# Designing a nanobody against a carrier domain-containing protein

The target is a carrier domain-containing protein from Actinomycetes bacterium, possibly a single domain of it.

Target sequence: MISDPLELKVVAVVTRELSVPPGSINLLSTSDDVDRWDSLGHLQICMALEAEFGVSPGLEEVGQINSVPAIIEYLRGMGI

Starting nanobody, numbered sequentially along the chain: QVQLVESGGGLVQAGGSLRLSCAASGLTLSDYPVGWFRQAPGKEREFVAAINVRGKTNYADSVKGRFTISRDNSKNTQYLQMNSLKPEDTAVYYCAAARPGGSSSPPGILYWGQGTQVTVSS

This is the structural model for those sequences.
């Protein structure tokens, strides 16, 4: 069941920035579950979120948004 | 065929507790990240809680400290213990299990339950 444009966009950003095969990332994916989601990959994801959504996560937020659900929650909290 | 079946929903007064269950067939829950989402009428679906294959839990900020996700592998069932319930928790709650990579389905593929209604009265 695919129902939410924001969810689709976030999955696409994470998939692209981590250079993982399509279908590797889903709505429950975390940095603990995805080997390529290391420190560099995470920084690249955060930079892409800035570019795509116009947000600027602070240092604390960068450390906290380490899963697809956390990213979505952060973006929704910013009004997106 | 994979099937996730929720139970344990109902009507409860604010401050009360409920425990939701999600029984799985057609997959071994301990092999998959699993979780709960909820959707109130007229609102977008939101994440509630998840537990990964290693047992690490994540919670939405709105439920931290009140909800606890767990798994009983002998019953192939995951649970959501919901305490200190608020009217804002009123929603249909969906169990989900995620297939890691290699699926032929679109991105974000989850197996979904049918949903169970939770109604919290003030």
């Amino acid at each position: 069941m695919i129902s939410d444009p924001l969810e689709l966009k976030v999955v696409a950003v994470v998939t692209r920035e981590l250079s993982v095969p399509p279908g590797s990332i889903n709505l429950l994916s975390t940095s603990d579950d995805v080997d390529r989601w290391d420190s560099l990959g995470h920084l690249q994801i955060c930079m892409a979120l800035e570019a795509e959504f116009g947000v600027s996560p602070g240092l604390e937020e960068v450390g906290q948004i380490n899963s697809v659900p956390a990213i979505i929650e952060y973006l929704r909290g910013m009004g997106i | 065929q994979v099937q996730l079946v929720e139970s344990g929903g109902g009507l409860v007064q604010a401050g009360g507790s409920l425990r939701l269950s999600c029984a799985a067939s057609g997959l071994t829950l301990s092999d998959y990240p699993v979780g709960w989402f909820r959707q109130a009428p007229g609102k977008e679906r939101e994440f509630v809680a998840a537990i990964n294959v290693r047992g690490k839990t994540n919670y939405a900020d709105s439920v931290k400290g009140r909800f606890t996700i767990s798994r009983d592998n002998s019953k192939n069932t995951q649970y959501l213990q919901m305490n200190s319930l608020k009217p804002e928790d009123t929603a249909v709650y969906y169990c989900a299990a995620a297939r890691p990579g290699g699926s032929s389905s679109p991105p974000g593929i989850l197996y979904w339950g049918q949903g169970t209604q939770v109604t919290v009265s003030s």

All structures and binding effects described here are inferred by computation rather than measured.

## Across the binder's three CDR loops

Predicted affinity for the target falls after V34M. The mutation puts a longer, more flexible side chain in CDR1, but neither this candidate nor the starting nanobody can be placed reliably on the target, so no contact explains the loss. The starting nanobody remains the working design.

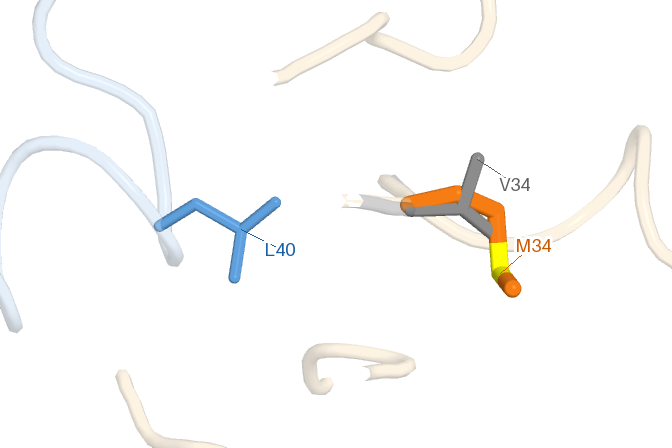
V34M near target Leu40, with the old binder overlaid on the new pose, the old side chain in gray, the new in orange and the target residue in blue. Only one of the repeated predictions is pictured each time, with dashes for its possible hydrogen bonds; the description keeps to bonds found in a majority of the models.

G108Y is likely a setback. Tyrosine adds bulk and restricts the backbone at a CDR3 glycine, though the binding geometry is too uncertain to say whether either matters.

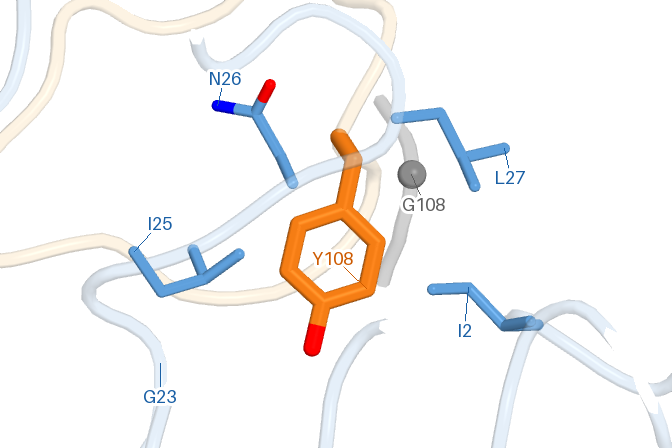
G108Y with target Ile2, Gly23, Ile25, Asn26 and Leu27, the old binder overlaid on the new pose.

Introduced into the binder, G101E lowers the computed affinity. Another CDR3 glycine gains a side chain, this time an acidic one, and no dependable contacts emerge to interpret.

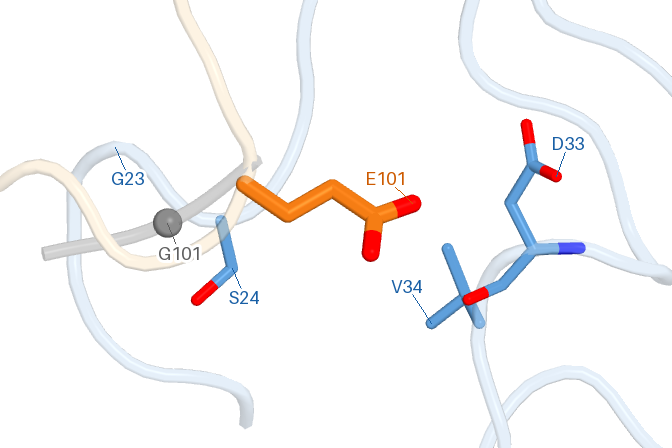
G101E with target Gly23, Ser24, Asp33 and Val34.

The K56P variant is predicted to bind less strongly than the working design. Proline removes a positive charge and constrains the CDR2 backbone, but how this loop meets the target is unresolved.

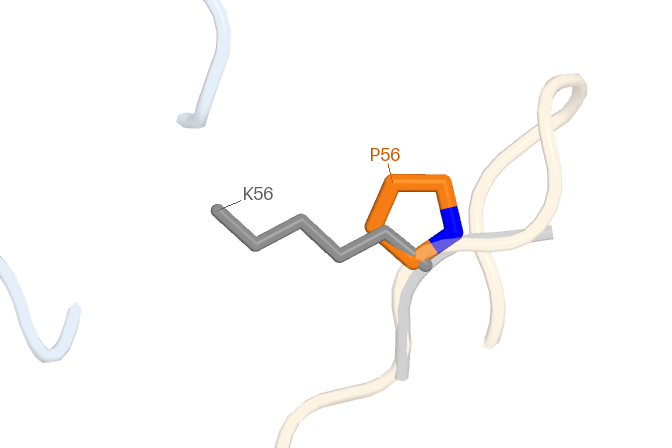
K56P, with the old binder overlaid on the new pose and no target residue near enough to draw.

With G108F, the binder is expected to hold the target less tightly. Its placement is still uncertain, but since phenylalanine and tyrosine both do worse here, added bulk or lost glycine flexibility is a likelier cause than tyrosine's hydroxyl.

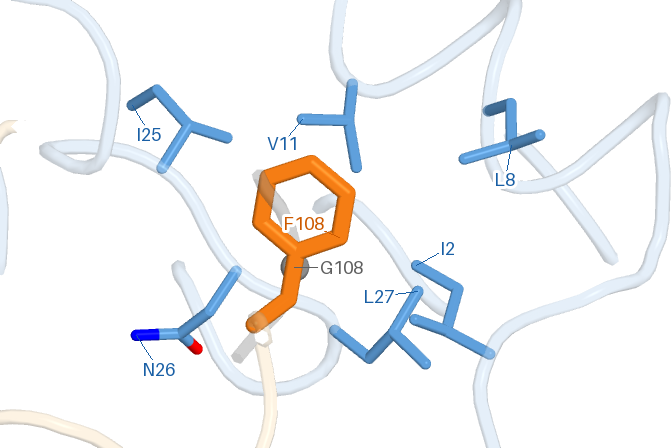
G108F with target Ile2, Leu8, Val11, Ile25, Asn26 and Leu27.

Modelled affinity is reduced after G35R. A long, charged side chain may be hard to accommodate at this CDR1 glycine, although there is no trustworthy complex in which to check.

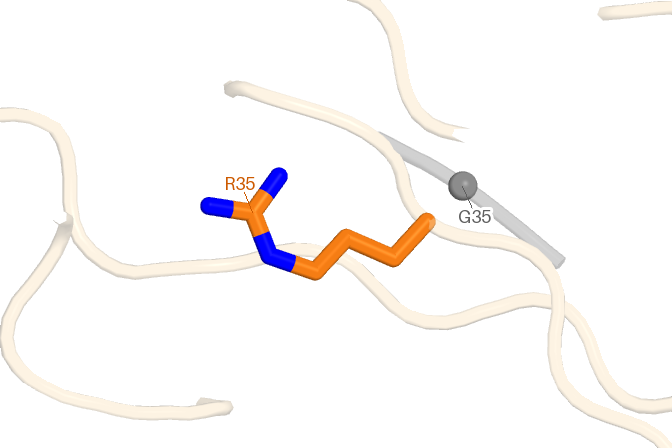
G35R, with the old binder overlaid on the new pose and no target residue in drawing range.

## CDR3 and the target loop around Asn26

L110V is likely a wash. This CDR3 side chain becomes shorter but stays hydrophobic, and the binder still has no settled position on the target. The working design stays as it is.

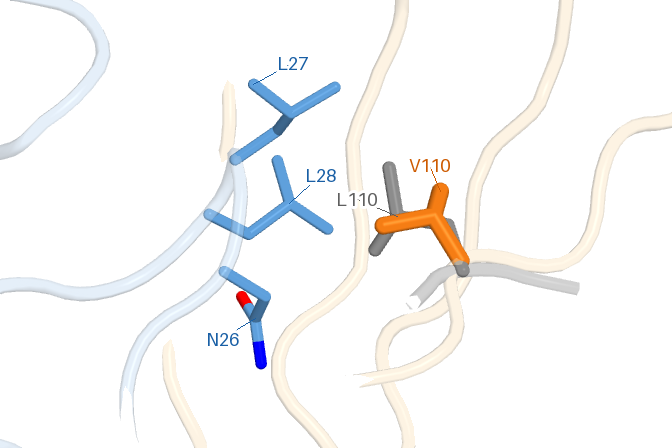
L110V with target Asn26, Leu27 and Leu28.

Introduced into CDR3, S105D improves the predicted affinity. The binder now takes up a definable position, with Asp105 just grazing target Pro22 and Gly23. So faint a contact does not explain the gain, and the added charge may act through the shape of the loop. S105D enters the working design.

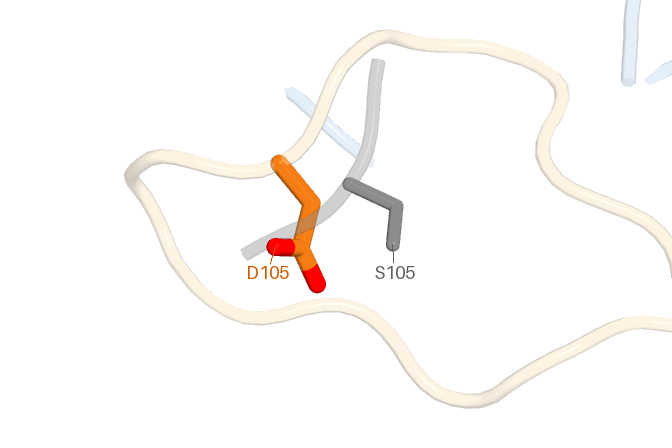
S105D, with no target residue close enough to be shown.

The A98M variant is modelled to bind far less strongly than the working design. Ala98 in CDR3 lightly brushes target Asn26 and Leu28, whereas with methionine the binder can no longer be placed with confidence. There is probably little room for a long side chain here, and alanine stays.

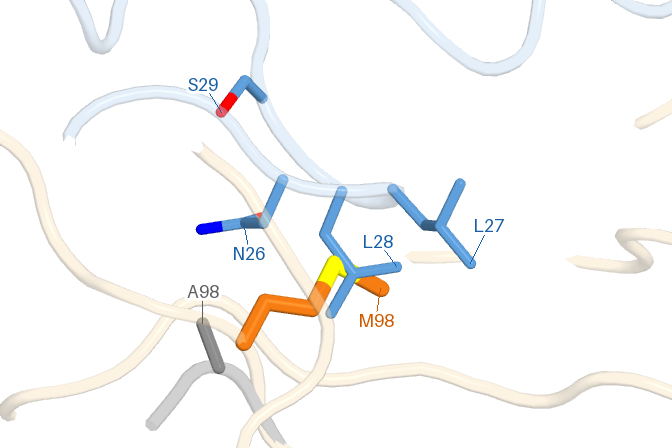
A98M overlaid on the earlier design's pose, with target Asn26, Leu27, Leu28 and Ser29.

With P107S, the binder is predicted to bind much more tightly. Pro107 in CDR3 makes only glancing contact with target Ile2, Val11, Gly23 and Ile25, and serine sits just as lightly against Leu8, Val11, Ile25 and Asn26. Binder Leu110 even loses its packing against target Leu28. These contacts do not account for the large gain; one possibility is that removing the proline ring lets CDR3 adopt a better shape. P107S is carried forward.

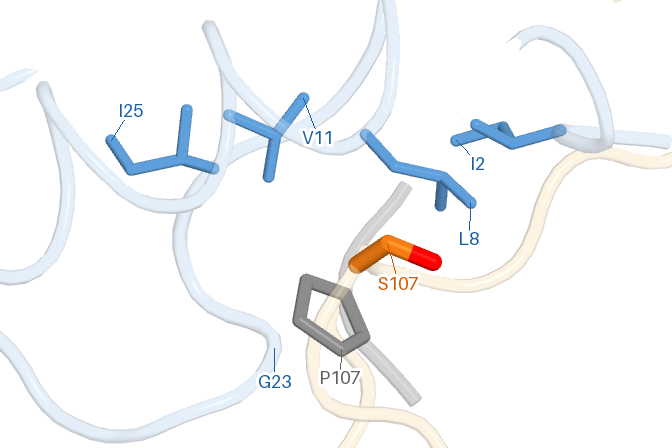
P107S with target Ile2, Leu8, Val11, Gly23 and Ile25.

Computed affinity rises after I109D. Ile109 in CDR3 has no consistent partner, and aspartate only skims target Gly23, Ile25 and Asn26. The clearer changes lie elsewhere: binder Asp105 gains a hydrogen bond to target Ser3, binder Pro106 packs against target Val11, and binder Arg54 trades a hydrogen bond to the backbone of target Asp32 for packing against that residue. Replacing an unengaged hydrophobic side chain with a charged one may help the loop settle. I109D joins S105D and P107S in the working design.

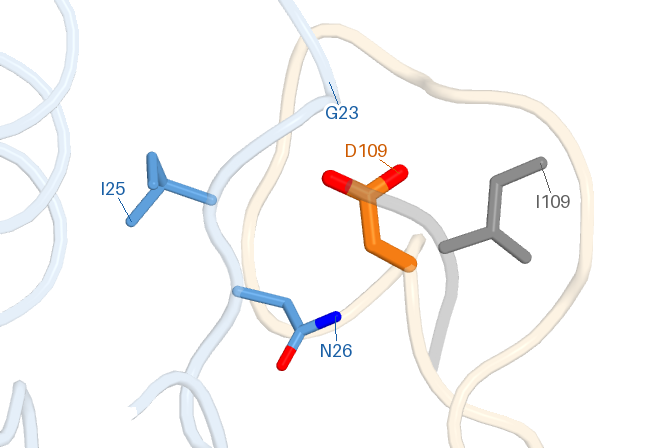
I109D with target Gly23, Ile25 and Asn26.

L110Q is likely a major setback. In the working design, Leu110 now rests against target Asn26 and Leu28. Glutamine gives this up for a hydrogen bond to the backbone of target Met1. Binder Arg45 and Arg54 also gain hydrogen bonds to the target backbone, and Ala98 packs against target Asn26. However, binder Tyr94 and Arg54 lose their packing on target Met1 and Asp32, respectively, and Asp105 loses its bond to target Ser3. The new polar contacts seem a poor substitute for hydrophobic packing, so leucine stays.

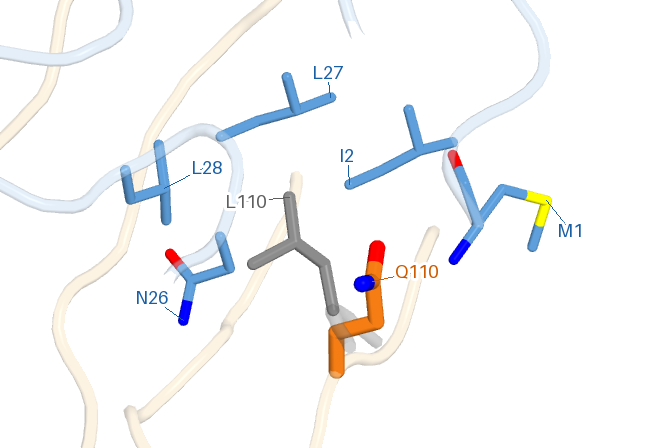
L110Q with target Met1, Ile2, Asn26, Leu27 and Leu28.

## CDR3, the target's N-terminus and the neighbouring loop

Introduced into the binder, S107Y compromises the predicted affinity. Ser107 now lies against target Met1, Ile2 and Ser3, and hydrogen-bonds to Ser3 through both its backbone and its side chain. Tyrosine keeps the packing but loses the hydrogen bonding, perhaps because its ring displaces the loop.

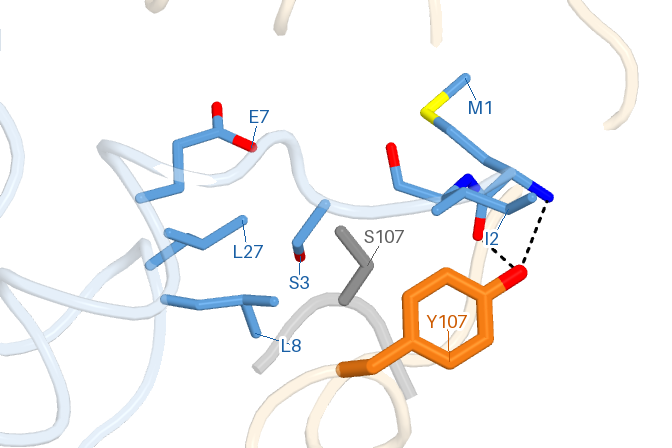
S107Y with target Met1, Ile2, Ser3, Glu7, Leu8 and Leu27.

The S107H variant is expected to bind less strongly than the working design. Histidine preserves the packing and the hydrogen bonding to target Ser3, and adds a bond to that residue's backbone. The contacts therefore do not explain the loss, though fitting a ring here may carry a cost.

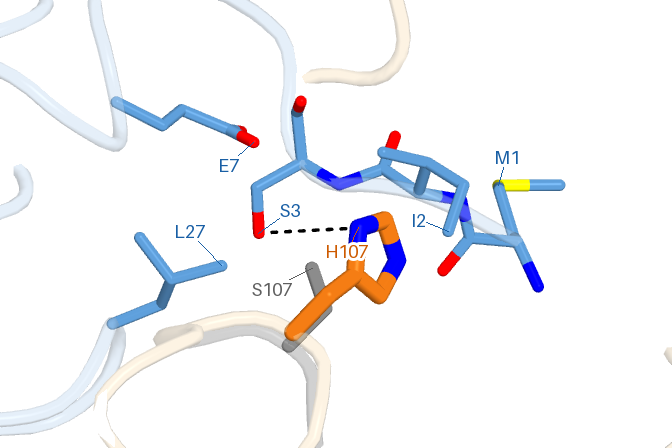
S107H with target Met1, Ile2, Ser3, Glu7 and Leu27.

With S107V, the binder is predicted to bind about as tightly as before. Valine keeps the packing and the backbone hydrogen bond to target Ser3 but cannot make serine's side-chain bond. Meanwhile, binder Arg45 and the backbone of Ser103 gain hydrogen bonds to the backbones of target Ile2 and Gly23, respectively. These may compensate, or compact size may matter more than the hydroxyl. The working design keeps serine.

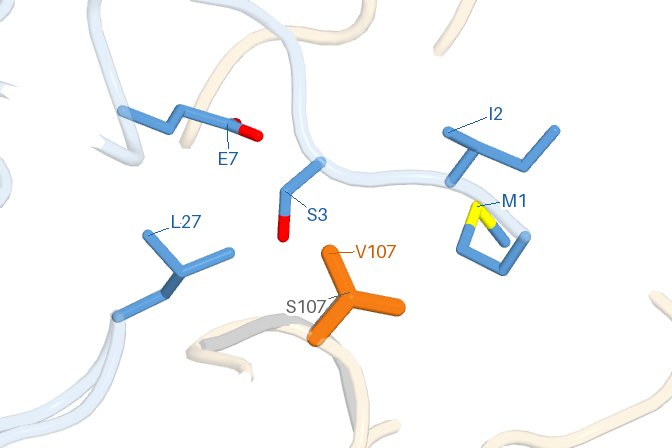
S107V with target Met1, Ile2, Ser3, Glu7 and Leu27.

Modelled affinity is essentially unchanged after G102I. Gly102 in CDR3 only just reaches target Gly23, and isoleucine finds no lasting contact, suggesting that this position contributes little. The mutation is not kept.

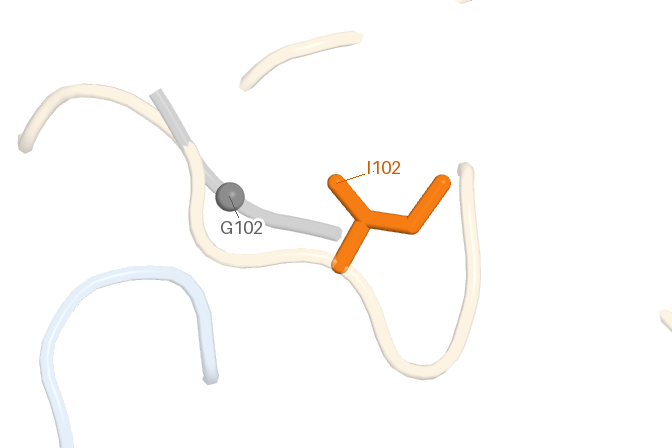
G102I, with the old binder overlaid on the new pose and no target residue near enough to show.

L110Y is likely a large step backward. Where leucine fits against target Asn26 and Leu28, tyrosine leaves the candidate without a reliable binding geometry. Together with the glutamine result, this suggests a need for an aliphatic side chain of moderate size. Valine's neutral result agrees, although it comes from a design with no settled position.

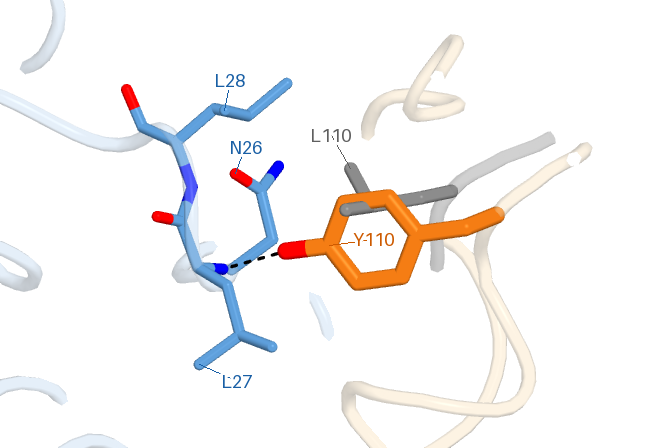
L110Y with target Asn26, Leu27 and Leu28.

Introduced into the binder, S107W sharply reduces the computed affinity. Tryptophan loses serine's side-chain bond to target Ser3 but keeps its other contacts, reaches target Leu27 and hydrogen-bonds to the backbone of Met1. Binder Arg45 also gains a bond to the backbone of target Ile2. Valine lacks the same serine bond at no apparent cost, so bulk is the likelier problem, and the extra contacts do not make up for it.

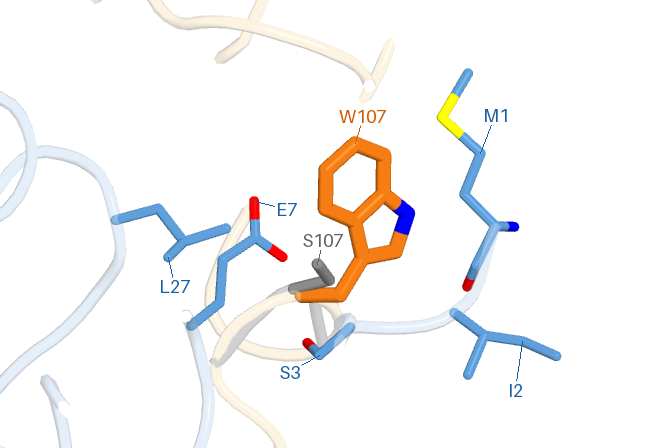
S107W with target Met1, Ile2, Ser3, Glu7 and Leu27.

## CDR2 and the target's acidic patch

The N52R variant is predicted to bind less strongly than the working design. Asn52 in CDR2 hydrogen-bonds to target Asp32 and Asp33. Arginine instead lies against target Thr30 and Asp33 and forms a salt bridge with Asp32. Binder Lys56 also gains a salt bridge to Asp32, while Arg54 loses both its salt bridge and its packing there. A positive charge looks well suited to this patch, but it seems to compete with a neighbour already in place. Asparagine stays.

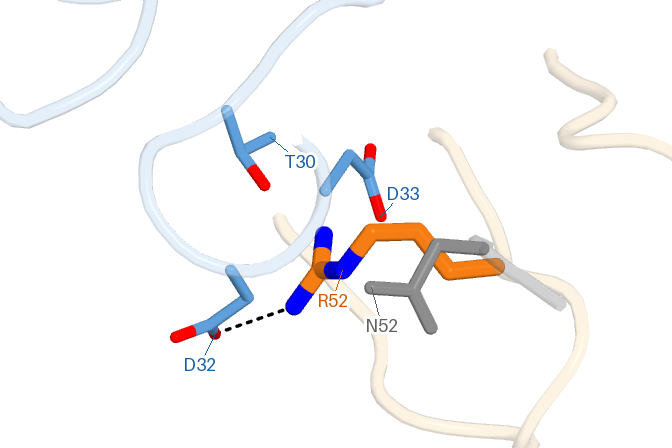
N52R with target Thr30, Asp32 and Asp33.

## The whole interface

The best design carries S105D, P107S and I109D, all in CDR3. It is predicted to bind far better than the starting nanobody, and its interface is modelled with confidence.

Final sequence: QVQLVESGGGLVQAGGSLRLSCAASGLTLSDYPVGWFRQAPGKEREFVAAINVRGKTNYADSVKGRFTISRDNSKNTQYLQMNSLKPEDTAVYYCAAARPGGSSDPSGDLYWGQGTQVTVSS

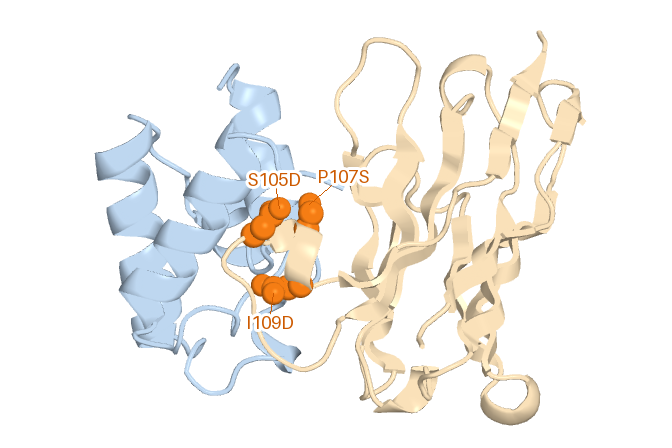
The final complex, with the target in pale blue, the binder in pale orange and the side chains changed by S105D, P107S and I109D as orange spheres.

The predictions favor a binder that covers the target's hydrophobic surface around Leu27 and Leu28. Binder Pro33, Phe37, Phe47 and Leu110 gather around target Leu28, while Pro106 lies against target Leu8, Val11 and Leu27. The framework contributes further: Arg45, Tyr94 and Trp112 meet target Met1, and Glu44 and Arg45 form salt bridges with target Arg76 and Glu7, respectively. Of these binder positions only 110 is probed by mutation, and it favors an aliphatic residue such as leucine over glutamine or tyrosine.

Elsewhere in CDR3, the predictions favor aspartate at 105 and 109, a small alanine at 98, and a compact serine or valine at 107, whose backbone can hydrogen-bond to target Ser3. At target Asp32 and Asp33, they favor a neutral hydrogen-bonding residue at binder position 52, with Arg54 supplying the salt bridge. They argue against proline or aromatic rings at 107, a long side chain at 98 and another arginine at 52, even where a larger residue adds contacts.